The binder covered a patch on a polymerase nucleotidyl transferase domain-containing protein where one face of a helix lies beside a strand and the chain's C-terminal tail. Aliphatic and aromatic side chains make up much of this surface, with charged ones along its edge. The binder was a nanobody, numbered here straight along its sequence. All structures and outcomes were computed, with binding inferred from how well each modelled interface scored, and nothing was measured.

Target sequence: MPVRSLNSSVLKWPDKEAAVLSLLEWTKEIVKNRDDIVKVGYFGSYARGDWGVGSDLDIIVIVKKSEIPFDKRSAEWDTEGISVPVDLLVYTEEEYENMKTSNSGFCRAIEKEVEWIYPY

Starting nanobody: QVQLVESGGGLVQAGGSLRLACIASGRISSNFAMAWFRQAPGKEREFVAAITLRDGSTYYGESVKGRFTISRDNAKNTVYLQMNRLKPEDTAVYFCAAAFAIPGLSFTEELAVFWGQGTQVTVSS

Predicted complex (target, then binder):
Amino acid sequence: MPVRSLNSSVLKWPDKEAAVLSLLEWTKEIVKNRDDIVKVGYFGSYARGDWGVGSDLDIIVIVKKSEIPFDKRSAEWDTEGISVPVDLLVYTEEEYENMKTSNSGFCRAIEKEVEWIYPY
Amino acid sequence: QVQLVESGGGLVQAGGSLRLACIASGRISSNFAMAWFRQAPGKEREFVAAITLRDGSTYYGESVKGRFTISRDNAKNTVYLQMNRLKPEDTAVYFCAAAFAIPGLSFTEELAVFWGQGTQVTVSS
Repeated sequence: MPVRSLNSSVLKWPDKEAAVLSLLEWTKEIVKNRDDIVKVGYFGSYARGDWGVGSDLDIIVIVKKSEIPFDKRSAEWDTEGISVPVDLLVYTEEEYENMKTSNSGFCRAIEKEVEWIYPY
Repeated sequence: QVQLVESGGGLVQAGGSLRLACIASGRISSNFAMAWFRQAPGKEREFVAAITLRDGSTYYGESVKGRFTISRDNAKNTVYLQMNRLKPEDTAVYFCAAAFAIPGLSFTEELAVFWGQGTQVTVSS
């Protein structure tokens, strides 16, 4: 829920700084507790700079391997600490490399936009 | 493990100059900037200057713009802060940091991942 300002009854949506800082803190916690994280980044409106009120933070995580089907992976991840709604994609390293080889329009968009924040 | 070591601090009269150096050991991603922050007694840590590792773009806090210059020597993995026309209000512990360079965001201490131990700069009247 957006933070209400002290001087107004208008709902306050977190700015990009708040959203990205919450992602950085989230990333520190997941890499501390797991050794299978290859990369973490964000893309979409926050990376392009055209985010606004109601924008989801588009997060991509690359892991070494997963036994969970792609369409079920995001549900295993607790993103509650991130200050805006999250749209999470989790790829294995093999899946992501295969997608890059296919040179799909989606992959090209991600590679153009993504801001990787891990590895450091 | 990245380690950052500052040097070059000391005592100088107002109007004088100092050059700080920050030597980095270890790998630092090009998504970072090397930055200087400072903290005066009783005050919060403030941004001083940064230089991005990807393209060498420089950024300055308003209180030092025009007086301080940040530069980088890639061969020595070293970042410098040239401080000219020093004022007593520049007195602080100066910290080197590696901070995320996020498009559209100002540099704050929350973006810093690696910190040096700091070097004292004292500017006397």

At the start, the nanobody's CDR3 lay across the target's helix (K16, E17, V20, L21, L24) and reached strand residues E115 and I117, while CDR1 met W116. Both loops touched the target's terminal Y120. Each step mutated the current lead and was compared with it.

Step 1, N31Y, was predicted to be severely damaging. The binder's N31, in CDR1, had hydrogen-bonded to the backbone of target W116, and with tyrosine the complex could not be modelled reliably. A bulky ring probably cannot approach the strand as a short amide can.

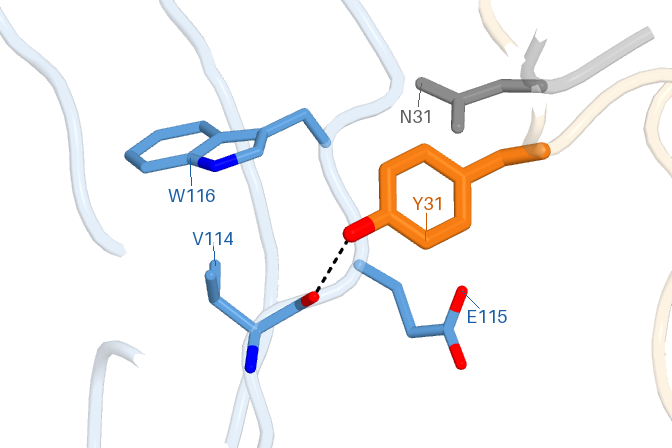
N31Y near target V114, E115 and W116, with the old side chain gray, the new one orange and target residues blue. Here and below, any dashes link polar atoms that lie close in one sampled model; the description keeps to bonds found in a majority of the models.

Step 2 tried T108H+L111I in CDR3 and gave a large predicted loss. T108 had hydrogen-bonded to target E17 and L111 had rested against L21, but the variant had no dependable placement. Histidine is bigger than threonine, and isoleucine branches closer to the backbone than leucine, so either could have spoiled the fit along the helix.

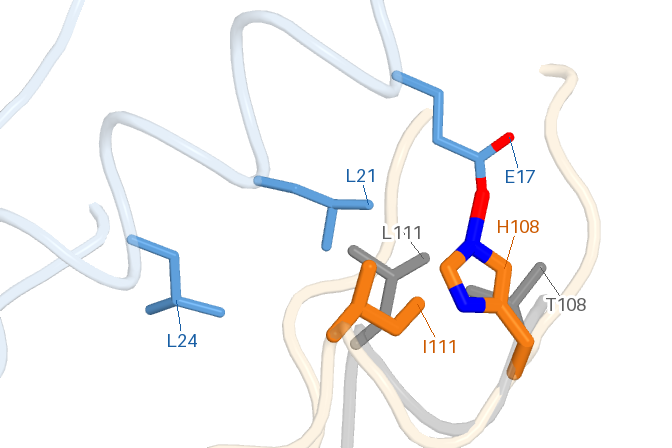
T108H+L111I with target E17, L21 and L24.

In step 3, R27Y+I102V was computed to be strongly unfavorable. R27 in CDR1 had only grazed target Y120, while I102 in CDR3 had sat against V20. The variant's binding mode was uncertain. Valine may have been too short to cover V20, though the tyrosine could equally have been responsible.

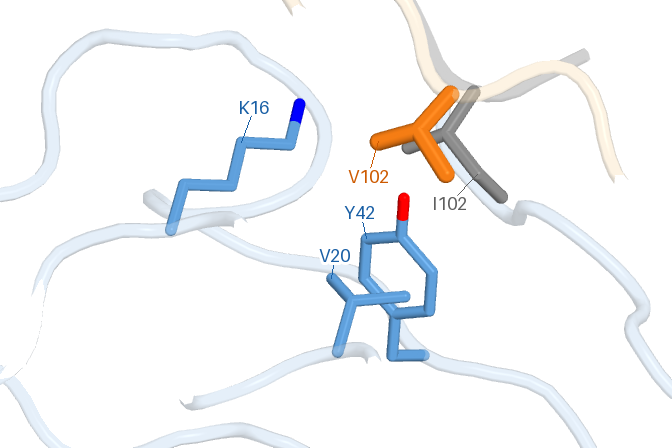
I102V with target K16, V20 and Y42.

E110L, in step 4, brought a predicted loss. The binder's E110 had leaned on target L21, which might seem to invite a hydrophobic partner, yet leucine left the complex poorly defined. The position may be partly exposed to water and better served by a polar group.

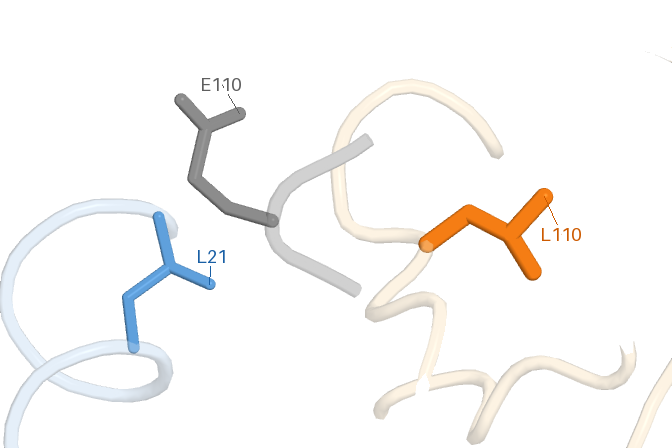
E110L, overlaid on the earlier design's pose, beside target L21.

Step 5 was N31F, computed to be highly unfavorable. Phenylalanine has no polar group to replace the asparagine's hydrogen bond to the target's W116 backbone, and no trustworthy complex emerged. Since tyrosine had fared similarly, the trouble was unlikely to be specific to its hydroxyl.

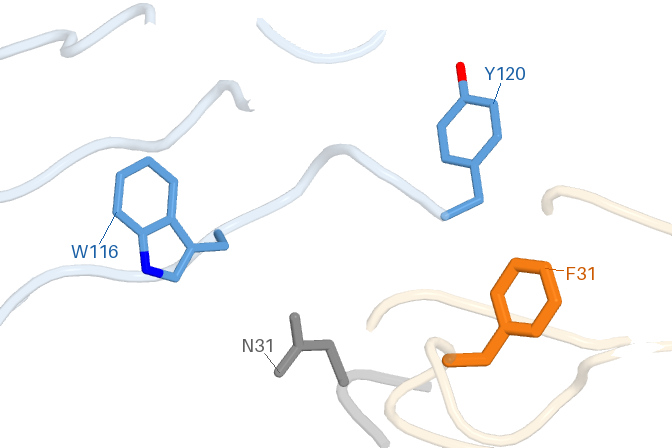
N31F, overlaid on the earlier design's pose, with target W116 and Y120.

Step 6 combined R27F+S29I in CDR1, for a steep predicted loss. R27 had brushed target Y120, and S29 had lightly touched P119 and Y120. With both made hydrophobic, the nanobody could not be placed with confidence. Such faint contacts explain little, and the shape of the loop may have mattered more.

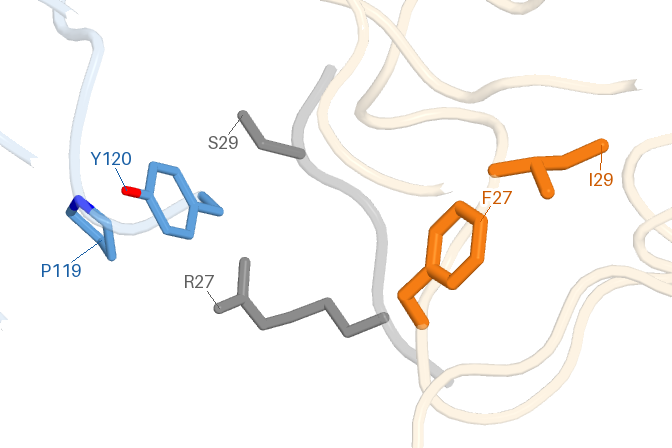
R27F+S29I, overlaid on the earlier design's pose, beside target P119 and Y120.

In step 7, I102L was predicted to be advantageous. Isoleucine had contacted target V20, whereas leucine settled against L24 and I117, and the binder's L105 picked up V20. Moving the branch one carbon outward apparently let CDR3 cover more of the hydrophobic surface between helix and strand. This variant became the current lead.

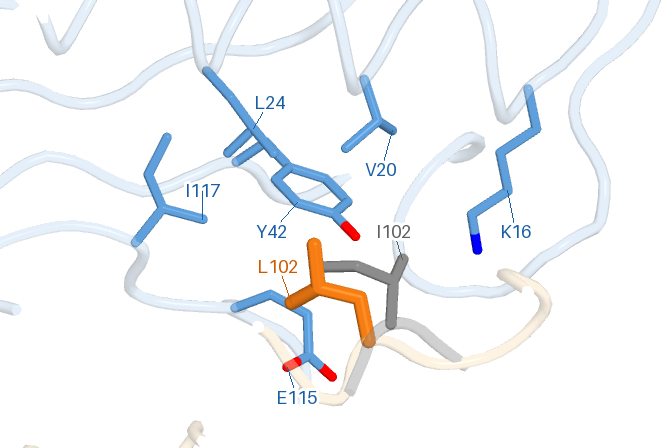
I102L among target K16, V20, L24, Y42, E115 and I117.

Step 8 added E110N+V113R in CDR3, and the pair was computed to be favorable. The partners were unchanged: N110 lay against target L21 as glutamate had, and R113 against Y120 as valine had. Asparagine removes a negative charge while staying polar, and arginine offers a long chain with a flat, charged tip that suits an aromatic ring. This step alone could not divide the credit. Both mutations joined L102 in the current lead.

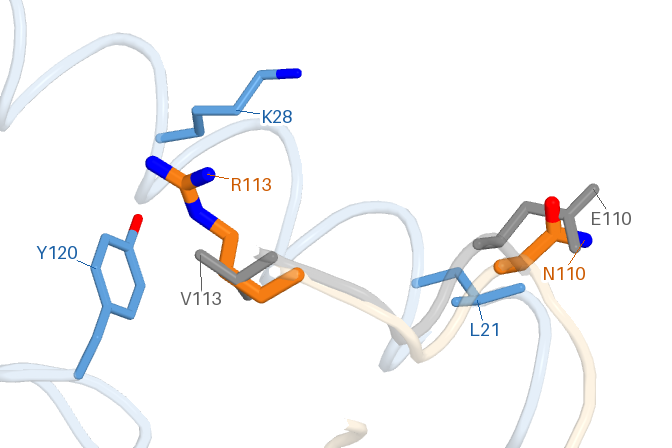
E110N+V113R with target L21, K28 and Y120.

F100Y+L105Y, in step 9, was predicted to be very damaging. The binder's F100 had nestled among target L24, I117 and Y120, and L105 had covered K16, E17 and V20. The variant gave no reliable arrangement. A hydroxyl at 100 could be costly to bury, and a ring at 105 could crowd the helix, but the two effects were not separated.

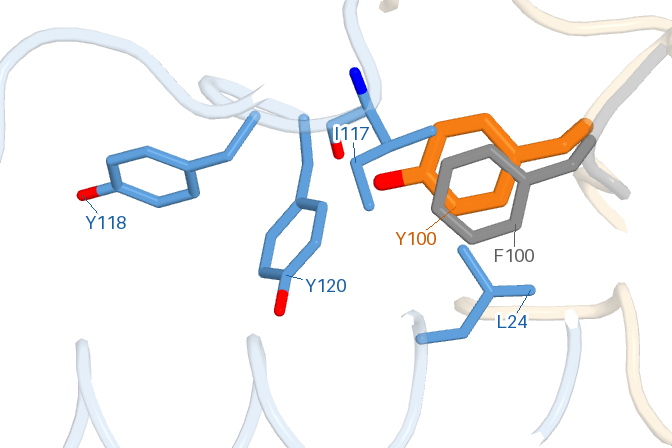
F100Y, overlaid on the earlier design's pose, with target L24, I117, Y118 and Y120.

Step 10, P103D, produced a large predicted loss. P103 in CDR3 had hydrogen-bonded through its backbone to target K16 and pressed its ring against E115. With aspartate, the docking became uncertain. Plausibly the loop lost proline's rigidity while also bringing a negative charge next to the glutamate.

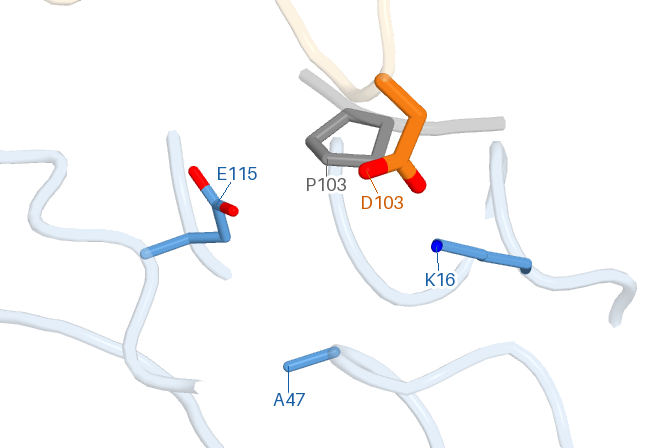
P103D, overlaid on the earlier design's pose, near target K16, A47 and E115.

For step 11 the mutation was R113G, and it was computed to be strongly unfavorable. Arginine had lain against target Y120, and glycine gave no credible binding mode. It leaves no side chain to meet the ring and may also loosen this end of CDR3.

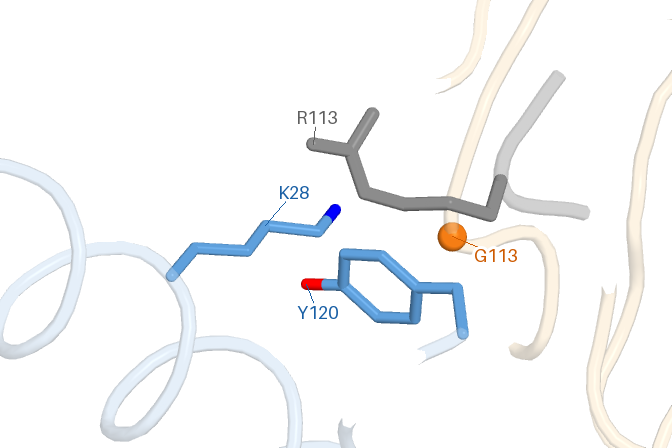
R113G with target K28 and Y120.

Step 12 applied L102I, restoring the original residue, for a predicted gain. In the current lead, L102 had been making only glancing contact with target V20, Y42, E115 and I117. Isoleucine sat properly against V20 again, although the binder's L105 gave up its own contact there. Leucine's earlier advantage thus seems to have depended on its surroundings, with the mutations at 110 and 113 perhaps shifting how the loop sat. The current lead now carried I102, N110 and R113.

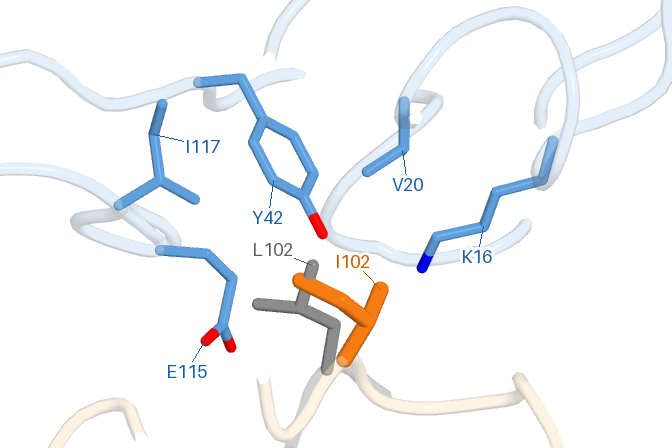
L102I among target K16, V20, Y42, E115 and I117.

R113V, in step 13, was predicted to be severely damaging. Valine still touched target Y120, just as arginine had, so the contacts alone did not explain the drop. Arginine's reach, or a cation–π attraction to the ring, might account for it. Because N110 stayed in place, this reversal isolated R113 as an important contributor in this background.

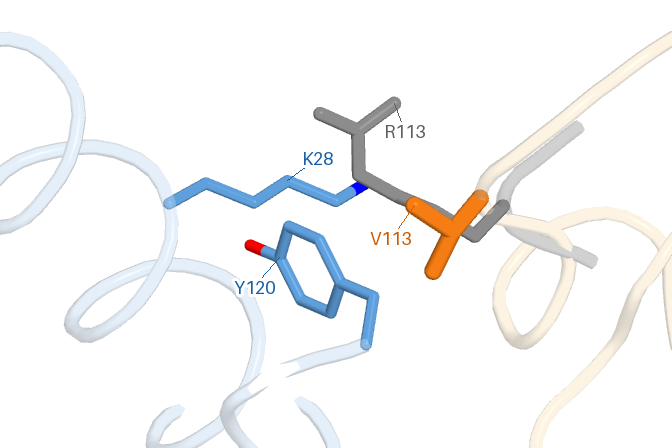
R113V with target K28 and Y120.

Step 14 tested N31V and ended in a heavy predicted loss. In the current lead, the binder's N31 both lay against target W116 and hydrogen-bonded to its backbone. Valine left the complex without a reliable geometry. It is close to asparagine in size, so bulk alone seems an incomplete explanation at this position: all three replacements lacked the amide.

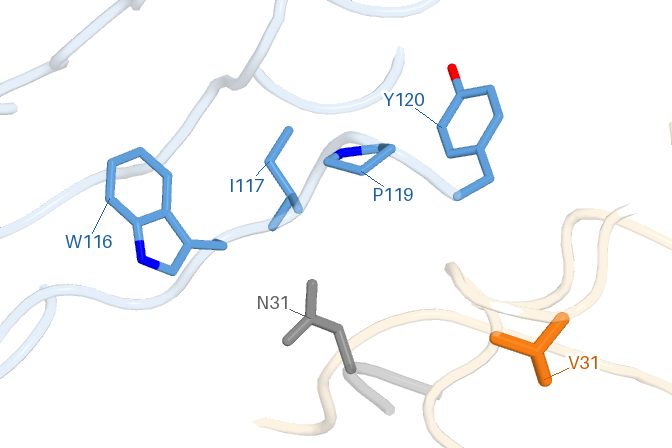
N31V, overlaid on the earlier design's pose, with target W116, I117, P119 and Y120.

In step 15, F100N was computed to be highly unfavorable. Phenylalanine had bridged target L24, I117 and Y120, while asparagine kept only L24. The small polar side chain apparently could not fill the hydrophobic space where helix, strand and tail meet.

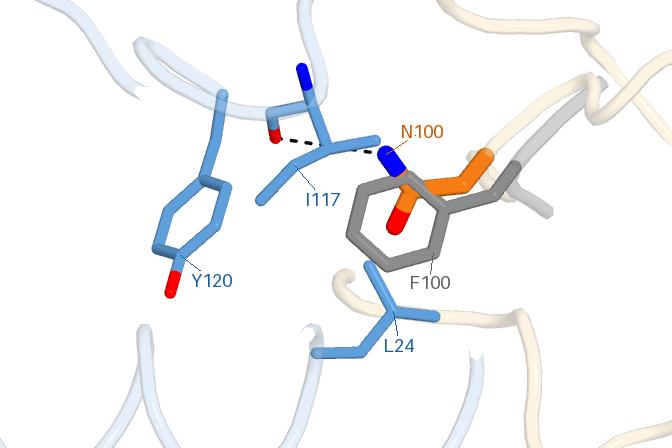
F100N with target L24, I117 and Y120.

Step 16, P103Y, came out as a predicted loss. The binder's backbone hydrogen bond to target K16 survived, but the contact with E115 disappeared. Keeping that bond was evidently not enough. Along with the aspartate result, this suggests that proline's compact ring and its restraint on the loop both helped.

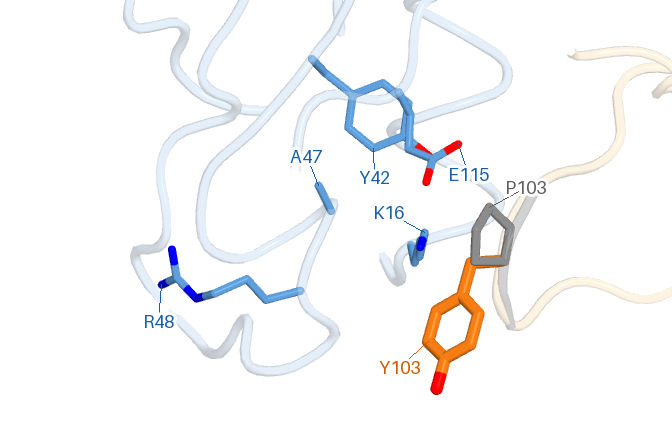
P103Y near target K16, Y42, A47, R48 and E115.

The best design overall was the lead from step 12, which differed from the start only by E110N+V113R. It was a large predicted gain over the starting nanobody, though its modelled interface was only moderately confident. In that model the binder's S29 also touched target Y120 and formed a backbone-to-backbone hydrogen bond with it, while the initial bond between T108 and target E17 no longer appeared.

Final nanobody: QVQLVESGGGLVQAGGSLRLACIASGRISSNFAMAWFRQAPGKEREFVAAITLRDGSTYYGESVKGRFTISRDNAKNTVYLQMNRLKPEDTAVYFCAAAFAIPGLSFTENLARFWGQGTQVTVSS

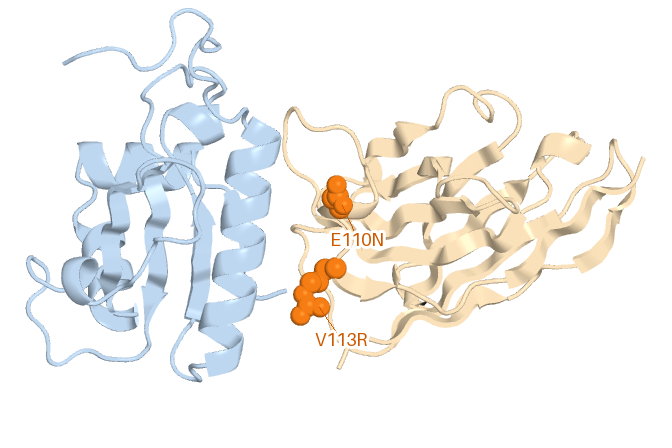
The whole final complex, with the target pale blue, the binder pale orange and side chains that differ from the start as orange spheres.

For this target, the predictions favor a binder that surrounds the terminal Y120 and fills the hydrophobic surface beside it. Phenylalanine at binder position 100 spanned target L24, I117 and Y120, and arginine at 113 was clearly preferred to valine or glycine. The binder's F32 and F114 also met Y120, but were never varied. Along the strand, the models favor asparagine at 31 for bonding to the W116 backbone, and proline at 103 beside target K16 and E115.

Against the helix, they favor a branched aliphatic residue at 102, with isoleucine on target V20 preferred once N110 and R113 were present. Leucines at 105 and 111 covered more of the helix, although they were only replaced as parts of pairs. Position 110 appears to suit a polar residue despite facing target L21, but asparagine's own advantage over glutamate was not established. The changes to avoid, on these predictions, are aromatic or hydrophobic residues at 31, a small polar one at 100, aspartate or tyrosine at 103, leucine at 110 and a short side chain at 113.